# Mutating a minibinder against urease accessory protein UreD

Target, UreD from Bacteroidota: MIASLHIQVASRGERAYLRKAYFSPPFKLADITENKNGKFLHVMQMSSSPGILDGDRYQVNVEVGDRCHLQLHTQSYQRLFKMKTGASQHMEVHVGKGASFIYLPHPCVPQEDSDFSAVNKIYLSTGSVLVWGEIITCGRKLNGEIFRFSRYHSRTEIFLDNRLIIKENLRLLPGSECMEGTGMLEGFTHQASLVYQAECKPADHLLAVASAFLATQEDIIFGITSGAGTSILLRILGFKSEQLFFCLKEISDILTETK

Starting minibinder: MKLFVFISAQEIDDDGDGEGEAGNYFWFVLKLGKEHNLKLLIDDDVELPVRVTMTLDNTAFVVKKNGKRYRVIVKVQAER

Computed backbone of the complex, before any changes:
Amino acid sequence: MIASLHIQVASRGERAYLRKAYFSPPFKLADITENKNGKFLHVMQMSSSPGILDGDRYQVNVEVGDRCHLQLHTQSYQRLFKMKTGASQHMEVHVGKGASFIYLPHPCVPQEDSDFSAVNKIYLSTGSVLVWGEIITCGRKLNGEIFRFSRYHSRTEIFLDNRLIIKENLRLLPGSECMEGTGMLEGFTHQASLVYQAECKPADHLLAVASAFLATQEDIIFGITSGAGTSILLRILGFKSEQLFFCLKEISDILTETK
Amino acid sequence: MKLFVFISAQEIDDDGDGEGEAGNYFWFVLKLGKEHNLKLLIDDDVELPVRVTMTLDNTAFVVKKNGKRYRVIVKVQAER
């Protein structure tokens, strides 16, 4: 199914609102903001589809106006079903001057023979804040389905004032590469990543708190480092979707100082 | 001993000063003291072969491919 989702957040006085909330089937959008006096507008991306199906082509566009703050939530795990021709998603995000965008989608569950590609292009302006998360799993692990998908290919490019600052190209091909091999999952079944970008790097004590939190987690390995300019890059390998999802949410809260 | 390793690759110009394409970012779990032959996927169908011998020190070097030059930076993260 060819589908599109268009979100535009703008300010009215000191308060952010959805100027544009266009969606075609199977997408739906809801404003789930509970604290109307809070900094962030919270929007949930929903779908009437059980997941991504063969031939699906999704276009997602997000525009966060200057000094507006948006967190985009997902409703449930992103299931990638069996495919013959493949499916794709293109996501384009524009974050205005002094604006914030937080995107921590639910884990992706690629089922047997799924063939999925994603392209994410994120355009940041001066003074903006980005939290960008991604979690990929081995498939329906509780059913014994471990790396039986055909392709998962996620490309993410992040620009600051139209200069490319971060590029990640994650391609997993279980049929032609060993998922336990070097640079792959290394015997783990789940991978999480997070990019944090802001005008100033987080204070050293916040990075220490983030590392200390991750060190309390059983059955993971992780790395956290400075990237280009003021960015922070996080990678976690583990075995459990809910644990990694919780980890990314906690790290986002620590780095954005929202706890 | 295994190390969680961050690797970036940035295209640099012929003068050796980089205003080329911004760094591609990769993560690996590598063994201390071992030589690894890595393939960094820098574009959809373009792999940059990189040879790394792991120490506890951060390192940097230049790799050439198809007439282009890349500065490769290797950062060792905390042990687990």

All structures and binding outcomes here were predicted by computer, and none was measured.

## Round 1: F28H and D45K

Binder F28 rested against target T182 and G183, while binder D45 only grazed target R171. With both replaced, predicted binding was essentially unchanged, and the starting design remained the baseline. H28 made only glancing contacts and K45 no lasting ones, suggesting that neither original side chain contributed much.

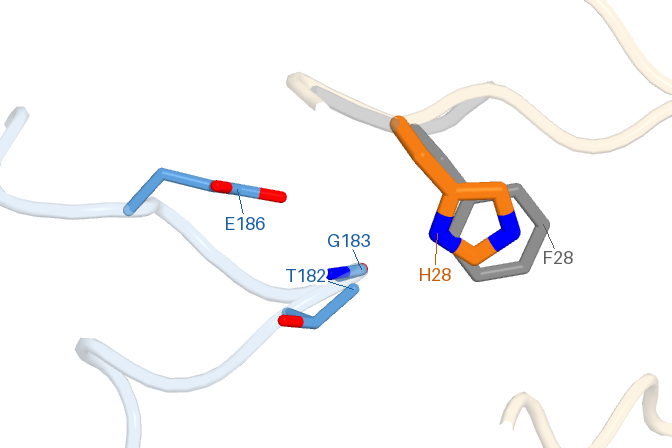
F28H beside target T182, G183 and E186, with the old side chain gray, the new one orange and target residues blue. Dashes in these pictures mark polar contacts in a single prediction; the text follows the consensus of the predictions, so the two can differ.

## Round 2: D44I

In a binder loop, D44 formed a salt bridge with target R155 and a backbone hydrogen bond to target R171. Isoleucine was predicted to bind far worse and was discarded. The variant could not be placed reliably on the target, perhaps because a hydrocarbon side chain cannot replace an anchoring charge pair.

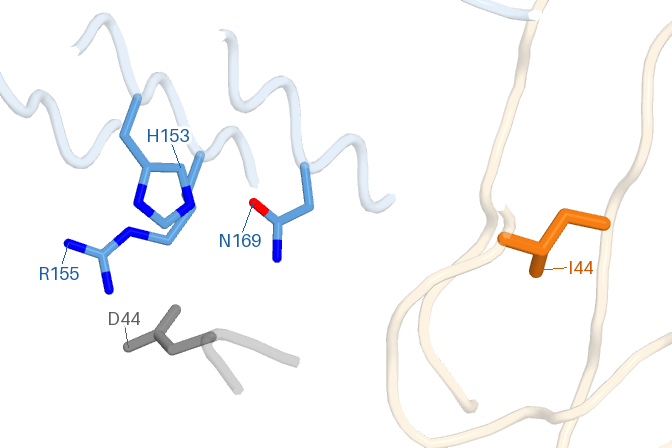
D44I overlaid on the baseline pose, with target H153, R155 and N169.

## Round 3: F28S and Q77S

Serines replaced binder F28, which touched target T182 and G183, and binder Q77, which lay against target G223. The pair scored level with the baseline and was not kept. S28 hardly reached the target, while S77 retained the G223 contact and hydrogen-bonded to the backbone of target I224. The ring at position 28 again appeared dispensable.

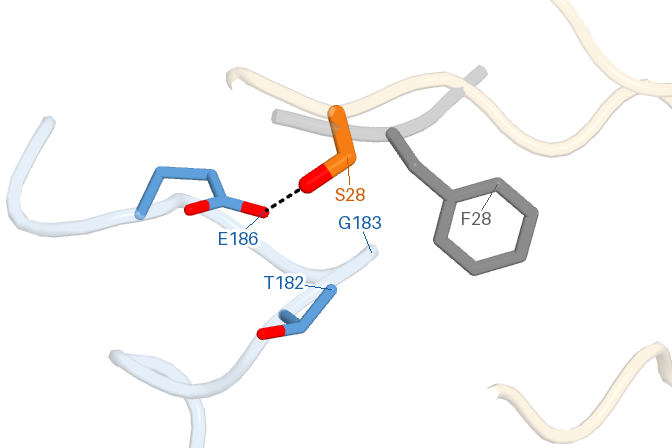
F28S near target T182, G183 and E186.

## Round 4: R80K

The binder's last residue, R80, leaned on target I221 and F222. Lysine made no appreciable difference to predicted binding, so the baseline stood. K80 touched F222 and hydrogen-bonded to the backbone of target Q217, apparently an even trade for the I221 contact.

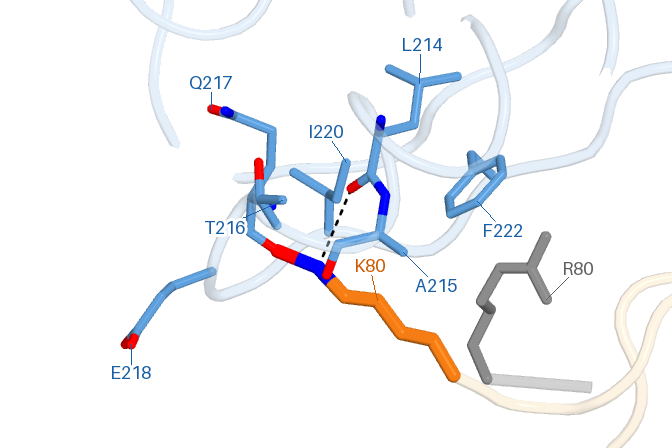
R80K with nearby target residues, including Q217, I220 and F222.

## Round 5: F6T and D44F

Binder F6 packed against target T225 and L233, and binder D44 paired with target R155. The modelled interaction became much weaker, and both mutations were dropped. No dependable pose emerged for inspecting contacts. Losing the salt bridge was a plausible cause, as in round 2, although F6T may have contributed.

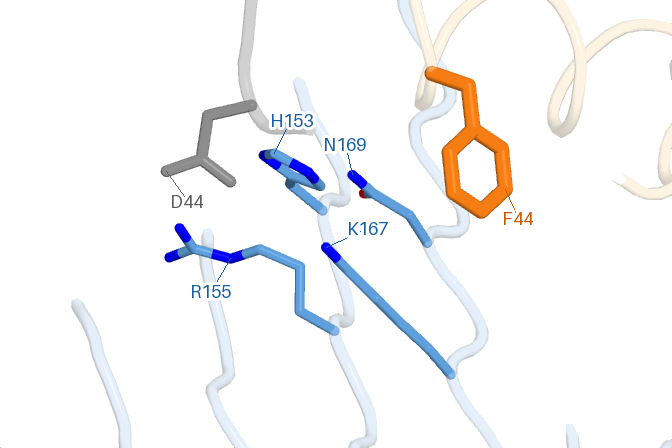
D44F overlaid on the baseline pose, with target H153, R155, K167 and N169.

## Round 6: G23T and F28L

On the binder's second strand, G23 only brushed target I166 and K167, while F28 met target T182 and G183. This variant was predicted to bind better and became the baseline.

T23 made backbone-to-backbone hydrogen bonds with target I165 and K167, whereas L28 scarcely touched G183. Elsewhere, binder K2 gained a salt bridge to target E186, though binder D44 and K75 each lost a hydrogen bond. Threonine favors strand geometry more than flexible glycine does, so it may have steadied the pairing with the target strand. Neither mutation was tested alone, however.

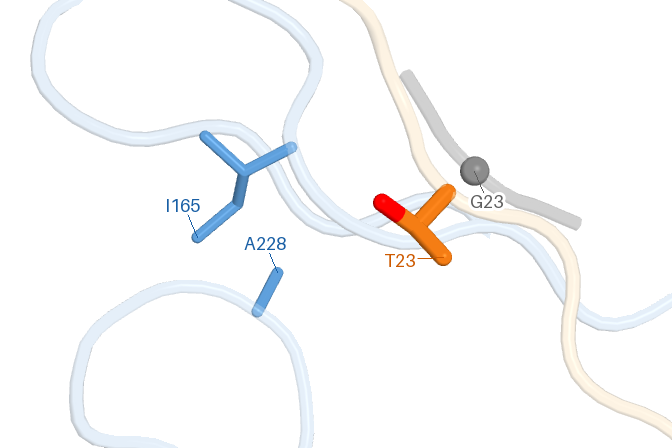
G23T with target I165 and A228.

## Round 7: F6E

Glutamate replaced the binder ring that lay on target T225 and L233. Predicted binding was sharply reduced, and F6 stayed. E6 merely skimmed target S226 and G227; binder W27 also lost contact with L233, and binder K75 lost its hydrogen bond to T225. A negative charge was probably costly beside this partly hydrophobic patch.

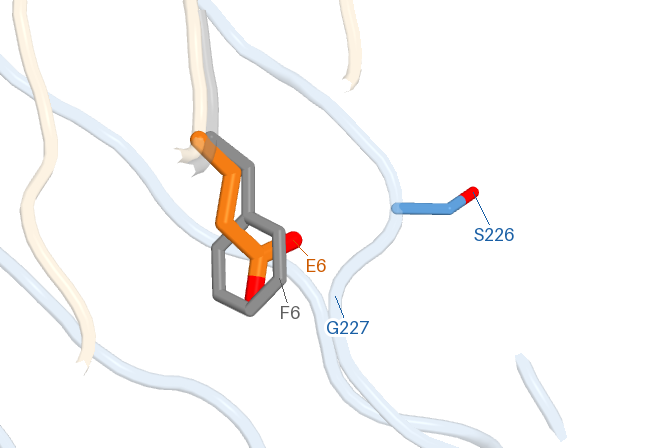
F6E near target S226 and G227, with the old binder overlaid on the new pose.

## Round 8: K65F and R80V

Binder K65 had no persistent target contact, and binder R80 now rested on target F188 and I221. The double mutant scored above the baseline and replaced it. F65 likewise made no lasting contact, and V80 kept both of arginine's partners. Valine may suit those nonpolar neighbors, but the contacts neither explained the gain nor showed which mutation supplied it.

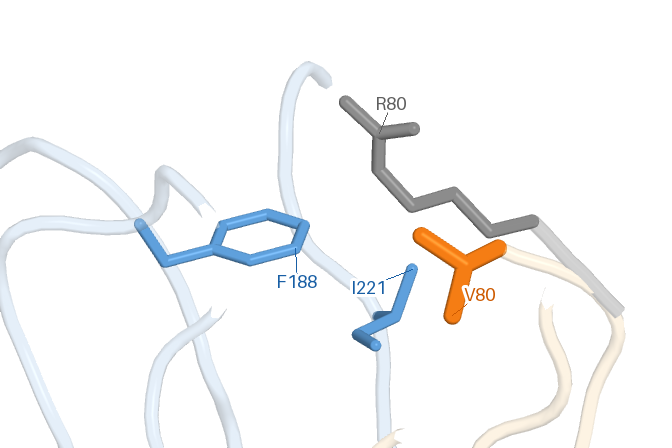
R80V with target F188 and I221.

## Round 9: F6N

Binder F6 still contacted target T225 and L233. Asparagine was predicted to improve binding and was carried forward. N6 touched only T225, while binder A22 gained contact with target I165. The ring was evidently not essential, and a small neutral amide may be easier to accommodate than glutamate's charge. Why it outscored phenylalanine was unclear from the contacts.

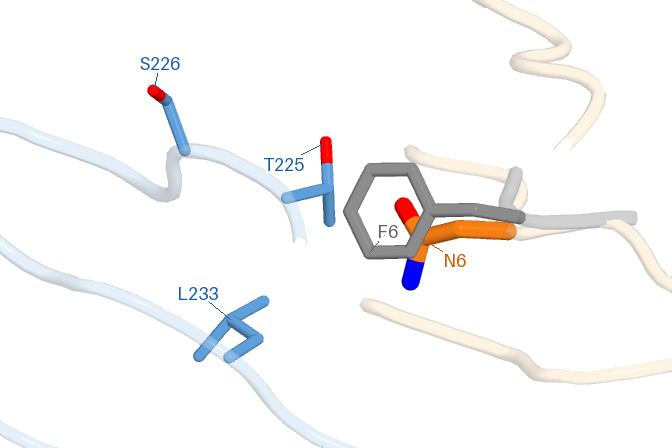
F6N with target T225, S226 and L233.

## Round 10: W27E

Binder W27 spread across target G223, T225, L233, L234 and R235. The glutamate variant scored far below the baseline and was rejected. E27 formed a salt bridge with R235 but sat near the like charge of target E168, and binder K75 lost hydrogen bonds to target T225 and S226. The new charge pair probably could not repay the repulsion and the loss of broad aromatic packing.

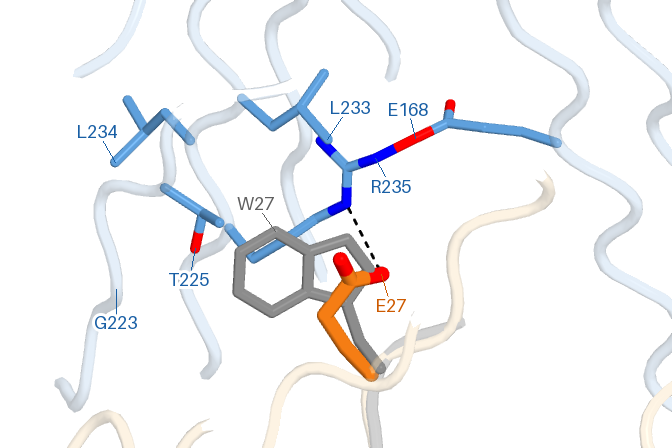
W27E among target E168, G223, T225, L233, L234 and R235.

## Round 11: Y25V and V29H

Binder Y25 touched target I166, E168, G227 and L233 and hydrogen-bonded to the target backbone at K167 and A228. Binder V29 lay against target E186 and paired its backbone with target G183. Together, the mutations were predicted to impair binding, and neither was kept.

V25 preserved only the K167 bond and L233 contact. H29 touched target E186 and I221 but lacked the G183 bond. Losing tyrosine's reach and hydroxyl group may have mattered, as may the lost backbone pairing at position 29.

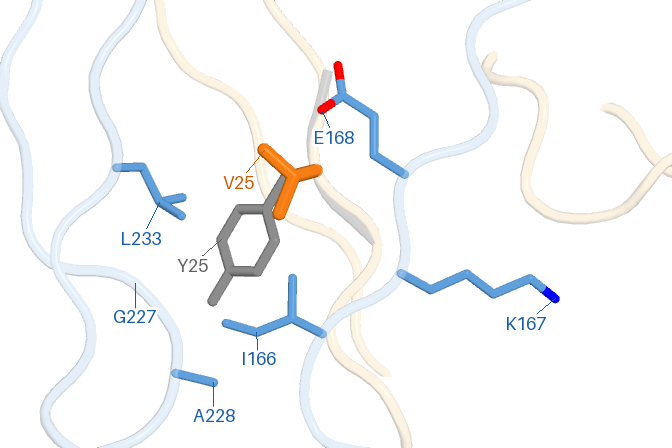
Y25V with target I166, K167, E168, G227, A228 and L233.

## Round 12: L28V and V29E

Binder L28 grazed target G183, while binder V29 bonded to that residue's backbone and touched target E186. Predicted binding was reduced, so the baseline held. Neither new residue maintained target contact, and the binder shifted, moving its F4 from target I221, F222 and L237 to G223 and T225. Repulsion between E29 and E186 was a plausible trigger, though L28V could not be excluded.

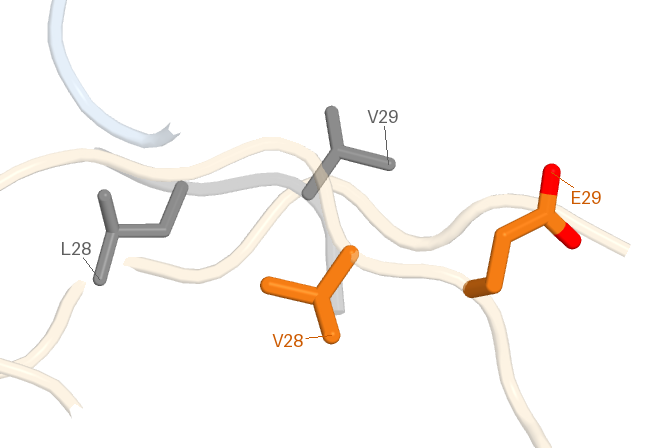
L28V and V29E, with the old binder overlaid on the new pose.

## Round 13: K2R and Q77L

Binder K2 formed a salt bridge with target E186; binder Q77 touched target G223 and hydrogen-bonded to the backbone of target I224. The modelled interaction stayed about as strong, and the baseline was retained. R2 kept the salt bridge and added a hydrogen bond to the E186 backbone, while L77 kept only the G223 contact. Both positions seemed tolerant, unless opposing effects cancelled.

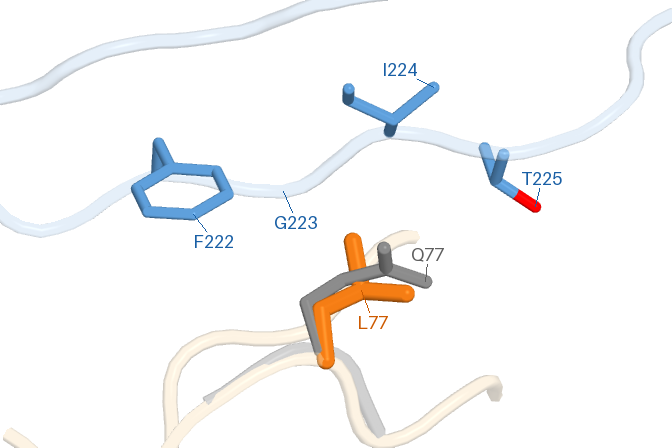
Q77L with target F222, G223, I224 and T225.

## Round 14: F4W and G20E

Binder F4 nestled among target I221, F222, R235 and L237, and binder G20 lightly brushed target R163. The variant was predicted to bind worse and was set aside. W4 kept those partners and added a hydrogen bond to the R235 backbone, while E20 still hardly reached R163. Binder W27 lost contact with target L234. The contacts gave no clear explanation; crowding by the larger ring or loss of glycine's loop flexibility could have contributed.

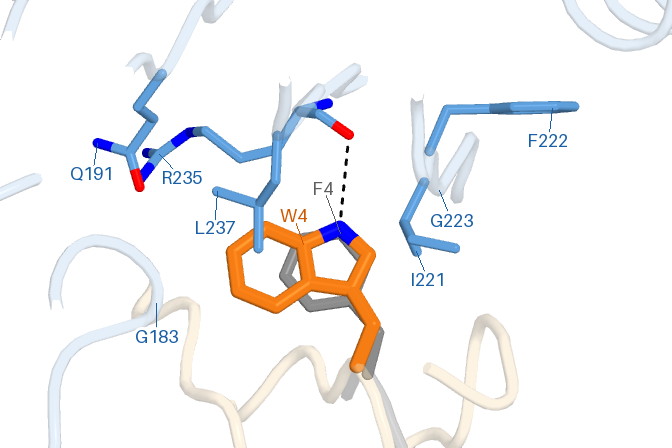
F4W with surrounding target residues, including I221, F222, R235 and L237.

## Round 15: F4A and N6Y

Binder F4 covered target I221, F222, R235 and L237, while binder N6 touched target T225. Predicted binding fell steeply, and the baseline stayed. A4 barely reached I221, although Y6 packed against target T225 and L233 and hydrogen-bonded to the R235 backbone. A ring at position 6 probably could not compensate for the one removed at position 4, but the two effects were not separated.

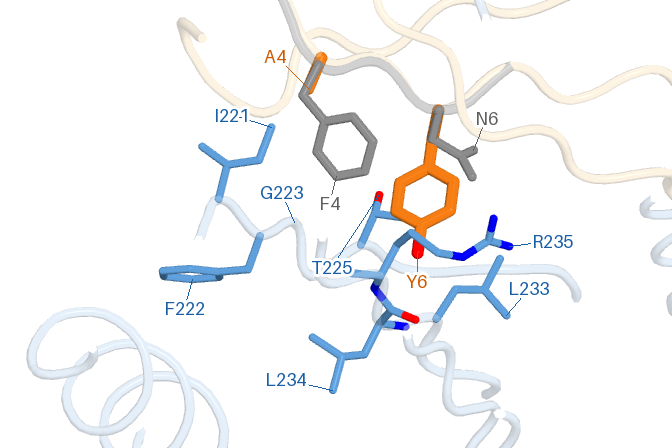
F4A and N6Y with target residues including I221, F222, T225, L233 and R235.

## The design carrying F6N, G23T, F28L, K65F and R80V

The best design was the baseline set in round 9. It had a confidently modelled interface and was predicted to bind far better than the start.

Final sequence: MKLFVNISAQEIDDDGDGEGEATNYFWLVLKLGKEHNLKLLIDDDVELPVRVTMTLDNTAFVVKFNGKRYRVIVKVQAEV

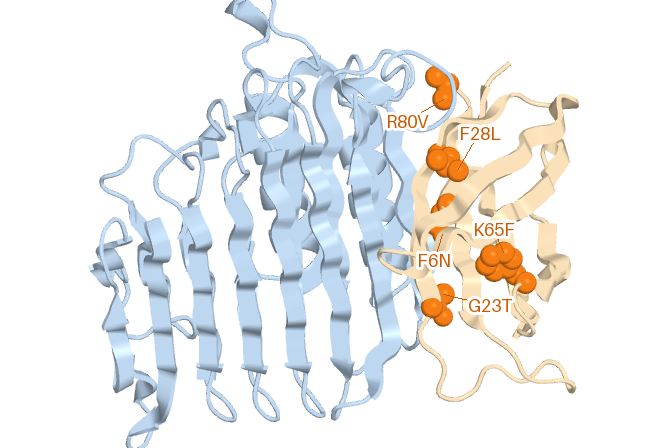
The final complex, with the target pale blue, the binder pale orange and side chains that differ from the start as orange spheres.

## What UreD wanted from a binder

The predictions favored aromatic side chains over the target's strands: binder W27 on target L233 and R235, binder F4 on target I221 and F222, and binder Y25 on target I166 and L233. They also favored an acidic residue, D44, opposite target R155. Single mutations supported W27 and D44, whereas the evidence for F4 and Y25 came from pairs.

Around this core, the predictions preferred neutral asparagine at binder position 6. Paired mutations pointed to strand-forming threonine at 23 and valine at 29 for backbone pairing, and possibly valine at 80. Positions 28 and 77 appeared permissive, and either lysine or arginine at position 2 could pair with target E186.

The changes to avoid, by these predictions, were a hydrophobic replacement for D44, shrinking the core aromatics, and negative charge at positions 6, 27 and probably 29.